User: Which surface of the target does this nanobody cover? The target is a minor capsid protein from Listeriaceae, possibly one domain of it, and I number both chains sequentially along the sequences shown.
Target sequence: MSLRESFFDAIDAHLNASITMFSELRLSDLDIENQDIIFRFTPSPPGQRYFDRSRLKDFSFQIIVQHESRLTAMNTIEDITESLELSNGELVPDDGSFSLVGCEIYTEPTEIGKTDKNLFMWSAMFQAELSKN
Starting nanobody: EVQLVESGGGLVQAGGFLRLSCELRGSLSSDSGVAWFRQAPGKEREFVAGMEGITVYAEFVKGRFTISRDNAKSTVYLQMSSLKPEDTAIYFCARSPKGESPYFAPFIKYWGRGTQVTVSS

Predicted structure:
Amino acid sequence: MSLRESFFDAIDAHLNASITMFSELRLSDLDIENQDIIFRFTPSPPGQRYFDRSRLKDFSFQIIVQHESRLTAMNTIEDITESLELSNGELVPDDGSFSLVGCEIYTEPTEIGKTDKNLFMWSAMFQAELSKN
Amino acid sequence: EVQLVESGGGLVQAGGFLRLSCELRGSLSSDSGVAWFRQAPGKEREFVAGMEGITVYAEFVKGRFTISRDNAKSTVYLQMSSLKPEDTAIYFCARSPKGESPYFAPFIKYWGRGTQVTVSS
Repeated sequence: MSLRESFFDAIDAHLNASITMFSELRLSDLDIENQDIIFRFTPSPPGQRYFDRSRLKDFSFQIIVQHESRLTAMNTIEDITESLELSNGELVPDDGSFSLVGCEIYTEPTEIGKTDKNLFMWSAMFQAELSKN
Repeated sequence: EVQLVESGGGLVQAGGFLRLSCELRGSLSSDSGVAWFRQAPGKEREFVAGMEGITVYAEFVKGRFTISRDNAKSTVYLQMSSLKPEDTAIYFCARSPKGESPYFAPFIKYWGRGTQVTVSS
């Protein structure tokens, strides 16, 4: 299991334990026809510092929520964002592959617009730092 | 070297239509994200429409604009109809790298120079 997969699994487990969501969190590109909650890894933004640290790993990722109800999309991404402000050790992978240093909001929840299937789309972006074990 | 070349802007009366085109010159993955942004005088650039797996429109569009892409021609279009004076702005073509959102300006790596759209009453 890759470190990226272990990280996603830990995020998924944490969210399911801490909040209620209208669908499963999916590690995927968007499904344009359905209400959905998507996790996807993103590259670091331009100008992001990355220092050589043999055991430290930075992951940037995006959460996208789309739903036919604007209020549901908004409330869901806000609940996710609040749940993912995590400090050292607050995210624990089942396989013990890493220790969380922290996870913080990079971009606050924002309504992007509506899809051509009339779903409201909201996005938030995060940065996490891990220590590999 | 990547360039984005916009065309199709101009002066149009309210209720009219325009088709903006953006040609990609240079080498860039065909699965990269594409978008249109606009900037009115004294305002910040704002998202208009974008696509990467799905198509998303800003709420003010309200069905009046359609983004599309022709990969064979390496061209992105914005079909604009029912134009209003409020749509007056410089329109920018934008591309994001694969895996980055084209819906958010900080992740745009490539900007065109823009094309002026002016809608008179």

Advisor: In the model it covers a strand-rich face with a greasy middle: the target's Leu30, Ile32, Ile112, Met121 and Met125. Charged residues surround this, notably Arg40, Arg70, Glu111 and Lys114. The binder's CDR2 supplies Glu52 and Glu59, which form salt bridges with Arg40 and Arg70, while Ile54 and Val56 cover greasy surface. Its CDR3 brings Tyr103, Phe104 and Phe107. Every structure and ranking here is computed; nobody has measured binding, so read each outcome as a prediction. The starting design is the first incumbent, and a mutation is carried forward only if it outranks the incumbent.

User: Start with K98F, in CDR3. What does swapping a lysine for a phenylalanine do?

Advisor: It underperforms the incumbent in silico, so Lys98 stays. Lys98 only grazes the target's Pro43, and with Phe98 the model finds no placement it trusts. That leaves no new contacts to compare, and the slight old one doesn't explain the drop. A possible factor is the exchange of a charged, flexible chain for a bulky greasy ring.

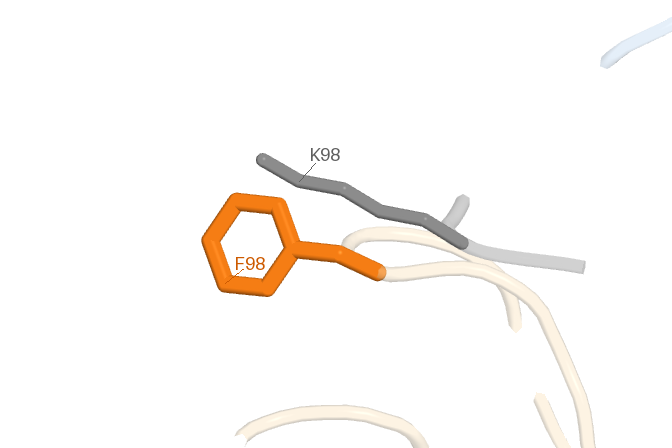
K98F in close-up, with the old side chain gray and the new one orange; no target residue is close enough to be drawn. These views use one predicted model apiece and draw its polar contacts as dashes; only those that persist from model to model count as bonds in the text.

User: Next is A58L, at the CDR2 position just after Tyr57. How does the larger side chain fare?

Advisor: This mutation outperforms the incumbent in silico and is carried forward. Ala58 lightly touches the target's Ile112; Leu58 reaches Gly113 as well, still lightly. Elsewhere, Ile54 gains contact with Asp31 and Glu33, and Lys62 with Lys114, while Val56 loses Ile112 and Phe107 loses Tyr106. The likely benefit is more greasy surface beside Ile112, though the shifts elsewhere may contribute.

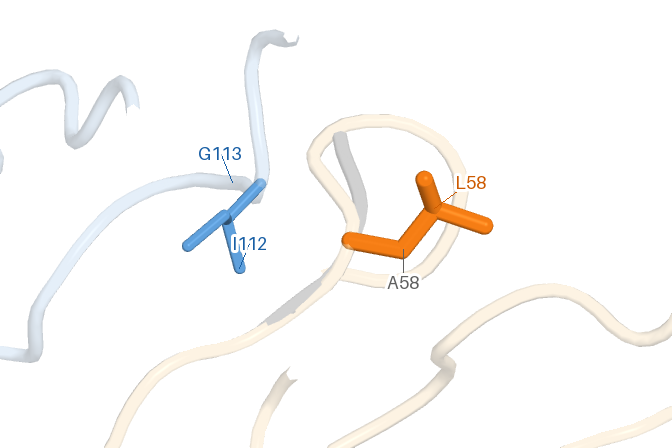
A58L in close-up, with the target's Ile112 and Gly113 in blue.

User: With Leu58 in place, what about G53L, also in CDR2?

Advisor: In silico, it underperforms by a wide margin, and Gly53 is kept. The glycine sits lightly against the target's Leu30 and Asp31. Leu53 yields no reliable docked position. Glycine has no side chain and allows backbone shapes that leucine doesn't, so the added bulk or the lost flexibility may be what this spot can't accept.

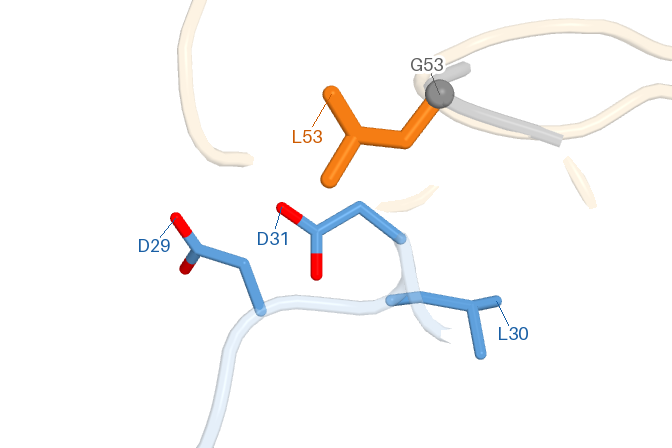
G53L laid onto the earlier design's pose, with the target's Asp29, Leu30 and Asp31.

User: Then Y103F in CDR3, which removes just a hydroxyl. Does that matter?

Advisor: It does: Phe103 outperforms Tyr103 in silico and joins the incumbent. The tyrosine lies against the target's Leu30 and Ile112; the phenylalanine keeps both and adds Met121. Ile54 loses its contact with Asp31. All three neighbors of the new ring are greasy, so a plausible reason is that a ring without a polar group suits them better.

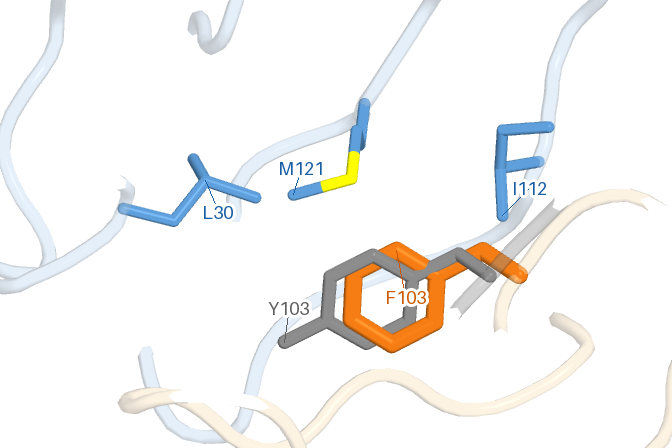
Y103F in close-up, with the target's Leu30, Ile112 and Met121.

User: Back to position 58 with L58M. Can one greasy side chain stand in for another?

Advisor: Not according to the predictions: this mutation falls far below the incumbent, and Leu58 stays. Leu58 has its light contacts with the target's Ile112 and Gly113, whereas the Met58 model has no dependable binding pose. Methionine is also greasy and similar in size, so the contacts don't explain such a large loss. Shape or flexibility might matter, but that is a guess.

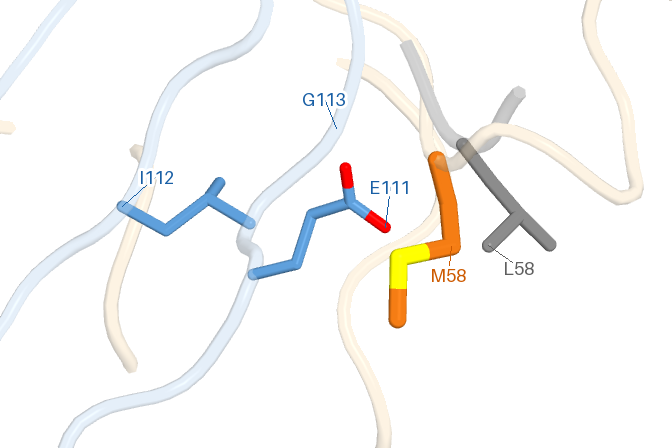
L58M in close-up, with the target's Glu111, Ile112 and Gly113.

User: Now E59Q, one residue along. It keeps the approximate size but removes the charge. What happens?

Advisor: The variant underperforms severely in silico, so Glu59 remains. Glu59 forms a salt bridge with the target's Arg70 and lies against Lys114, despite having the like-charged Glu111 nearby. For Gln59, the predicted pose is too uncertain to interpret. Glutamine is neutral and can't form that salt bridge, which probably accounts for much of the loss.

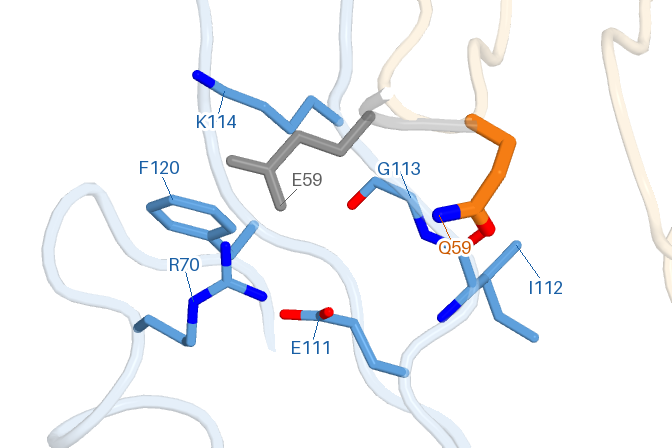
E59Q laid onto the earlier design's pose, with the target's Arg70, Glu111, Ile112, Gly113, Lys114 and Phe120.

User: In CDR3, F104R puts a positive charge where an aromatic ring was. How does it rank?

Advisor: Far lower than the incumbent in silico, and Phe104 is retained. The ring rests against the target's Thr107 and Met125. With Arg104, no convincing interface emerges. A long, charged chain is probably a poor substitute for a ring next to methionine, and no acidic partner shows up in the contacts around Phe104.

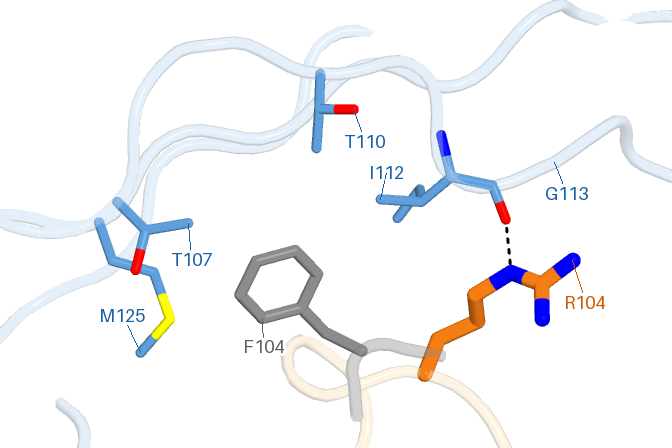
F104R in close-up, with the target's Thr107, Thr110, Ile112, Gly113 and Met125.

User: The following step makes two changes at once, F104H/F107M. What do they do together?

Advisor: Together they outperform the incumbent in silico, and both are carried forward. His104 keeps the old contacts with the target's Thr107 and Met125, then adds Ser123, including a hydrogen bond to it. Met107 stays against Met125, as Phe107 did. Nearby, the binder's Ser101 gains a hydrogen bond to Gln62. Histidine is both aromatic and polar, which may suit this mixed surroundings, but this step alone can't divide the credit.

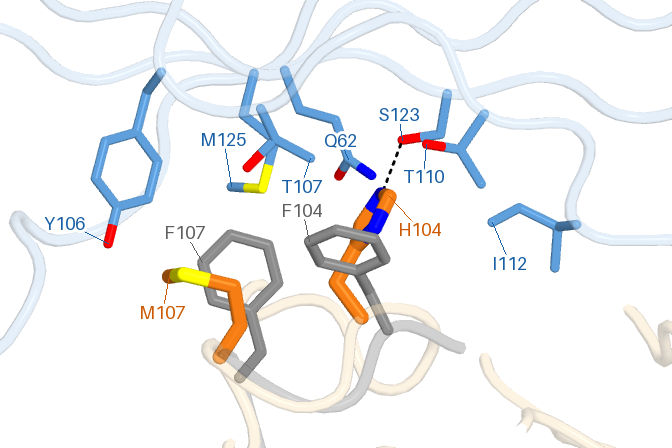
F104H/F107M in close-up, with the target's Gln62, Tyr106, Thr107, Thr110, Ile112, Ser123 and Met125.

User: What about E100P, near the middle of CDR3?

Advisor: It underperforms heavily in silico, and Glu100 stays. Glu100 lies against the target's Pro43, while the Pro100 version leaves the model without a settled pose. Proline stiffens the backbone, so it may disturb the loop that presents Phe103 and His104. The mutation also removes a negative charge, and this step can't separate the two effects.

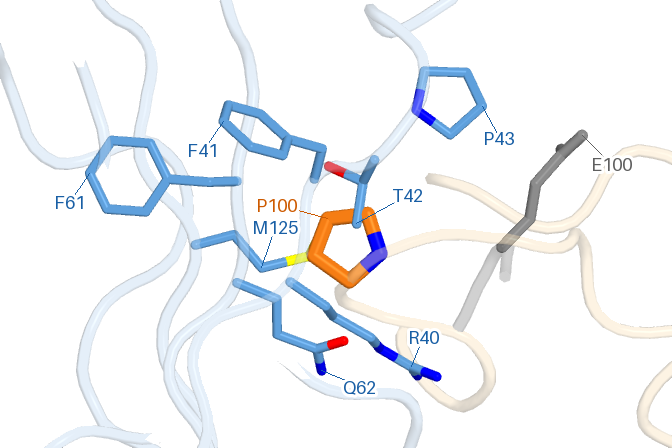
E100P laid onto the earlier design's pose, with the target's Arg40, Phe41, Thr42, Pro43, Phe61, Gln62 and Met125.

User: Now M107F, which restores the starting residue at 107 but leaves His104 alone. Does it change the ranking?

Advisor: Hardly: it performs on a par with the incumbent in silico, so Met107 stays. Met107 touches the target's Met125; Phe107 touches Met125 and Tyr106, yet the extra contact brings no clear gain. This also helps with the double mutation, since His104 ranks about equally well with either residue at 107. The earlier gain therefore seems to come mainly with F104H.

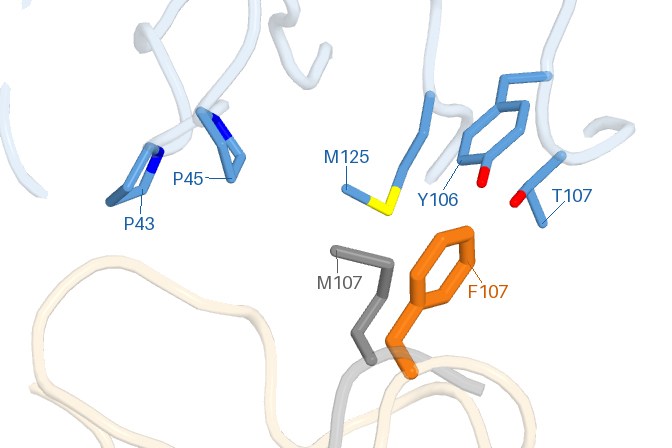
M107F in close-up, with the target's Pro43, Pro45, Tyr106, Thr107 and Met125.

User: Next, S101T in CDR3 adds one methyl group. What is its effect?

Advisor: The mutation outperforms the incumbent in silico, and Thr101 is carried forward. Ser101 has a hydrogen bond to the target's Gln62. Thr101 keeps it and also makes contact with Met125. That fits simple chemistry: threonine retains the hydroxyl, and its added methyl can offer greasy contact to the methionine.

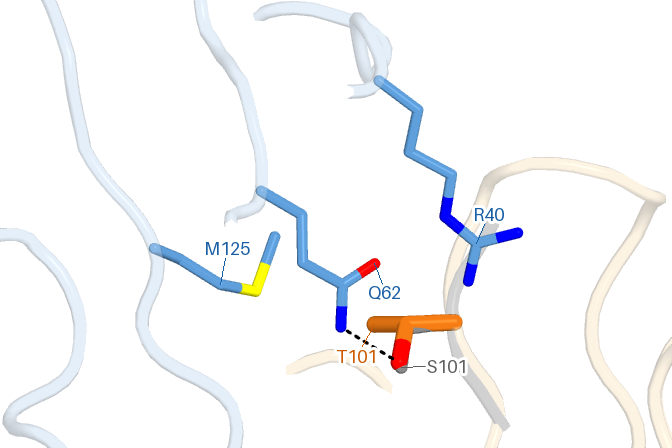
S101T in close-up, with the target's Arg40, Gln62 and Met125.

User: And K109R, farther along CDR3, where one positive charge replaces another?

Advisor: It neither outperforms nor clearly underperforms in silico, so Lys109 is kept. Neither side chain has a lasting contact with the target. With the charge unchanged and no partner in reach, a flat result is what one would expect.

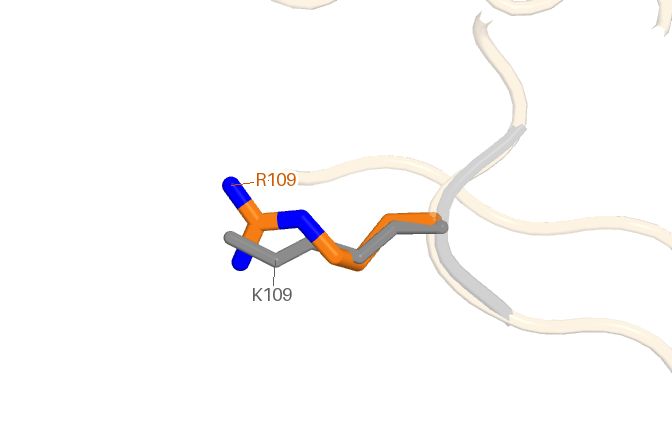
K109R in close-up; no target residue is close enough to be drawn.

User: Returning to CDR2, what does V56P do?

Advisor: It underperforms by a large margin in silico, and Val56 remains. Val56 lies against the target's Ile112, Gly113, Lys114 and Met121, a central set of contacts. Pro56 gives no trustworthy arrangement against the target. Proline is also greasy, so lost greasiness is unlikely to be the whole story; its rigid backbone may disrupt this stretch of CDR2.

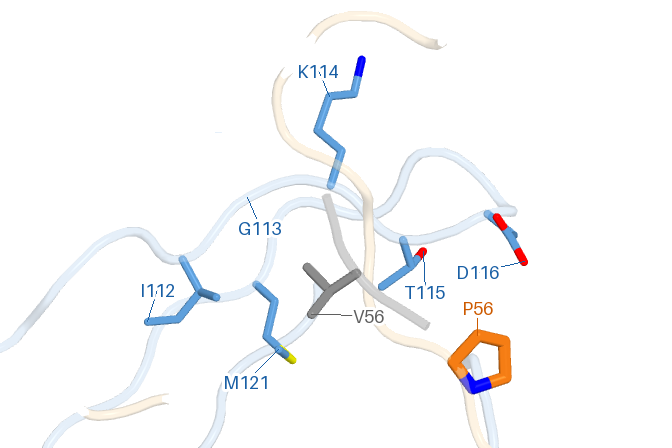
V56P laid onto the earlier design's pose, with the target's Ile112, Gly113, Lys114, Thr115, Asp116 and Met121.

User: M107F comes up again, this time with Thr101 present. Is the answer different?

Advisor: No, the two remain level in silico, and Met107 stays. Here both Met107 and Phe107 contact the target's Tyr106 and Met125. With Phe107, Val56 loses its contact with Lys114, but the ranking barely registers it. Both side chains are large and greasy, which may be all this position needs.

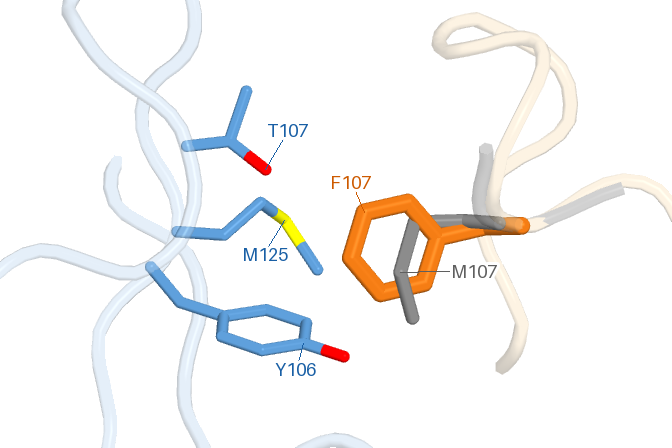
M107F in close-up, with the target's Tyr106, Thr107 and Met125.

User: What about Y57L, between Val56 and Leu58?

Advisor: Leu57 underperforms drastically in silico, so Tyr57 is retained. Tyr57 pairs with the target's Lys114 through a backbone-to-backbone hydrogen bond; the leucine variant has no pose firm enough to read. Leucine has the same backbone groups, so that bond alone doesn't explain the result. Losing the aromatic ring or its hydroxyl may matter, but the contacts don't show how.

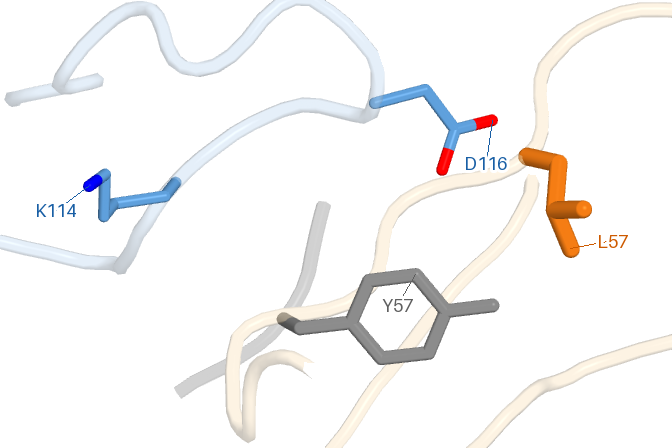
Y57L laid onto the earlier design's pose, with the target's Lys114 and Asp116.

User: Where does that leave the design, and what does this target want from a binder?

Advisor: The overall best carries A58L, Y103F, F104H, F107M and S101T, and it is predicted to rank far above the starting design.
Final nanobody: EVQLVESGGGLVQAGGFLRLSCELRGSLSSDSGVAWFRQAPGKEREFVAGMEGITVYLEFVKGRFTISRDNAKSTVYLQMSSLKPEDTAIYFCARSPKGETPFHAPMIKYWGRGTQVTVSS

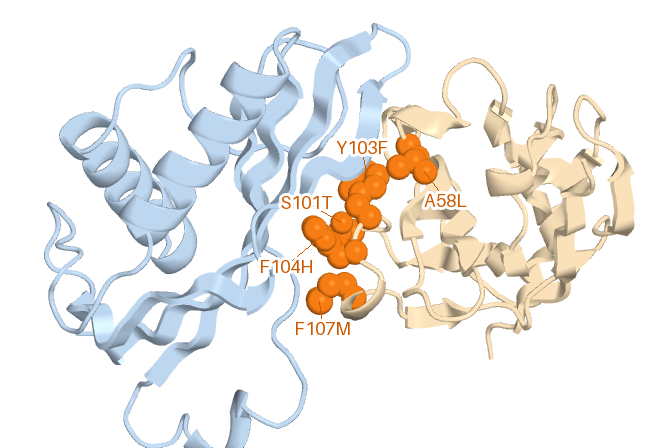
The whole final complex, with the target pale blue, the binder pale orange, and the side chains that differ from the start as orange spheres.

The predictions favor a greasy center with well-placed charge and polarity around it. In CDR2, they favor Val56 over proline and leucine at 58 over alanine or methionine, though methionine's failure is unexplained. Glu59 should keep its negative charge for the target's Arg70. Glu52 has a similar salt bridge with Arg40, but no step tests it. Gly53 and Tyr57 are best left alone, given the single replacement tried at each.

In CDR3, a ring without a hydroxyl suits position 103, against Leu30, Ile112 and Met121. Position 104 favors histidine, which combines a ring with a hydrogen bond to Ser123; arginine there is predicted to be harmful. Threonine at 101 serves both Gln62 and Met125, while 107 accepts methionine or phenylalanine. The predictions advise against proline at 56 or 100, a neutral residue at 59, and phenylalanine at 98. Changing Lys109 to arginine, away from the target, gains nothing.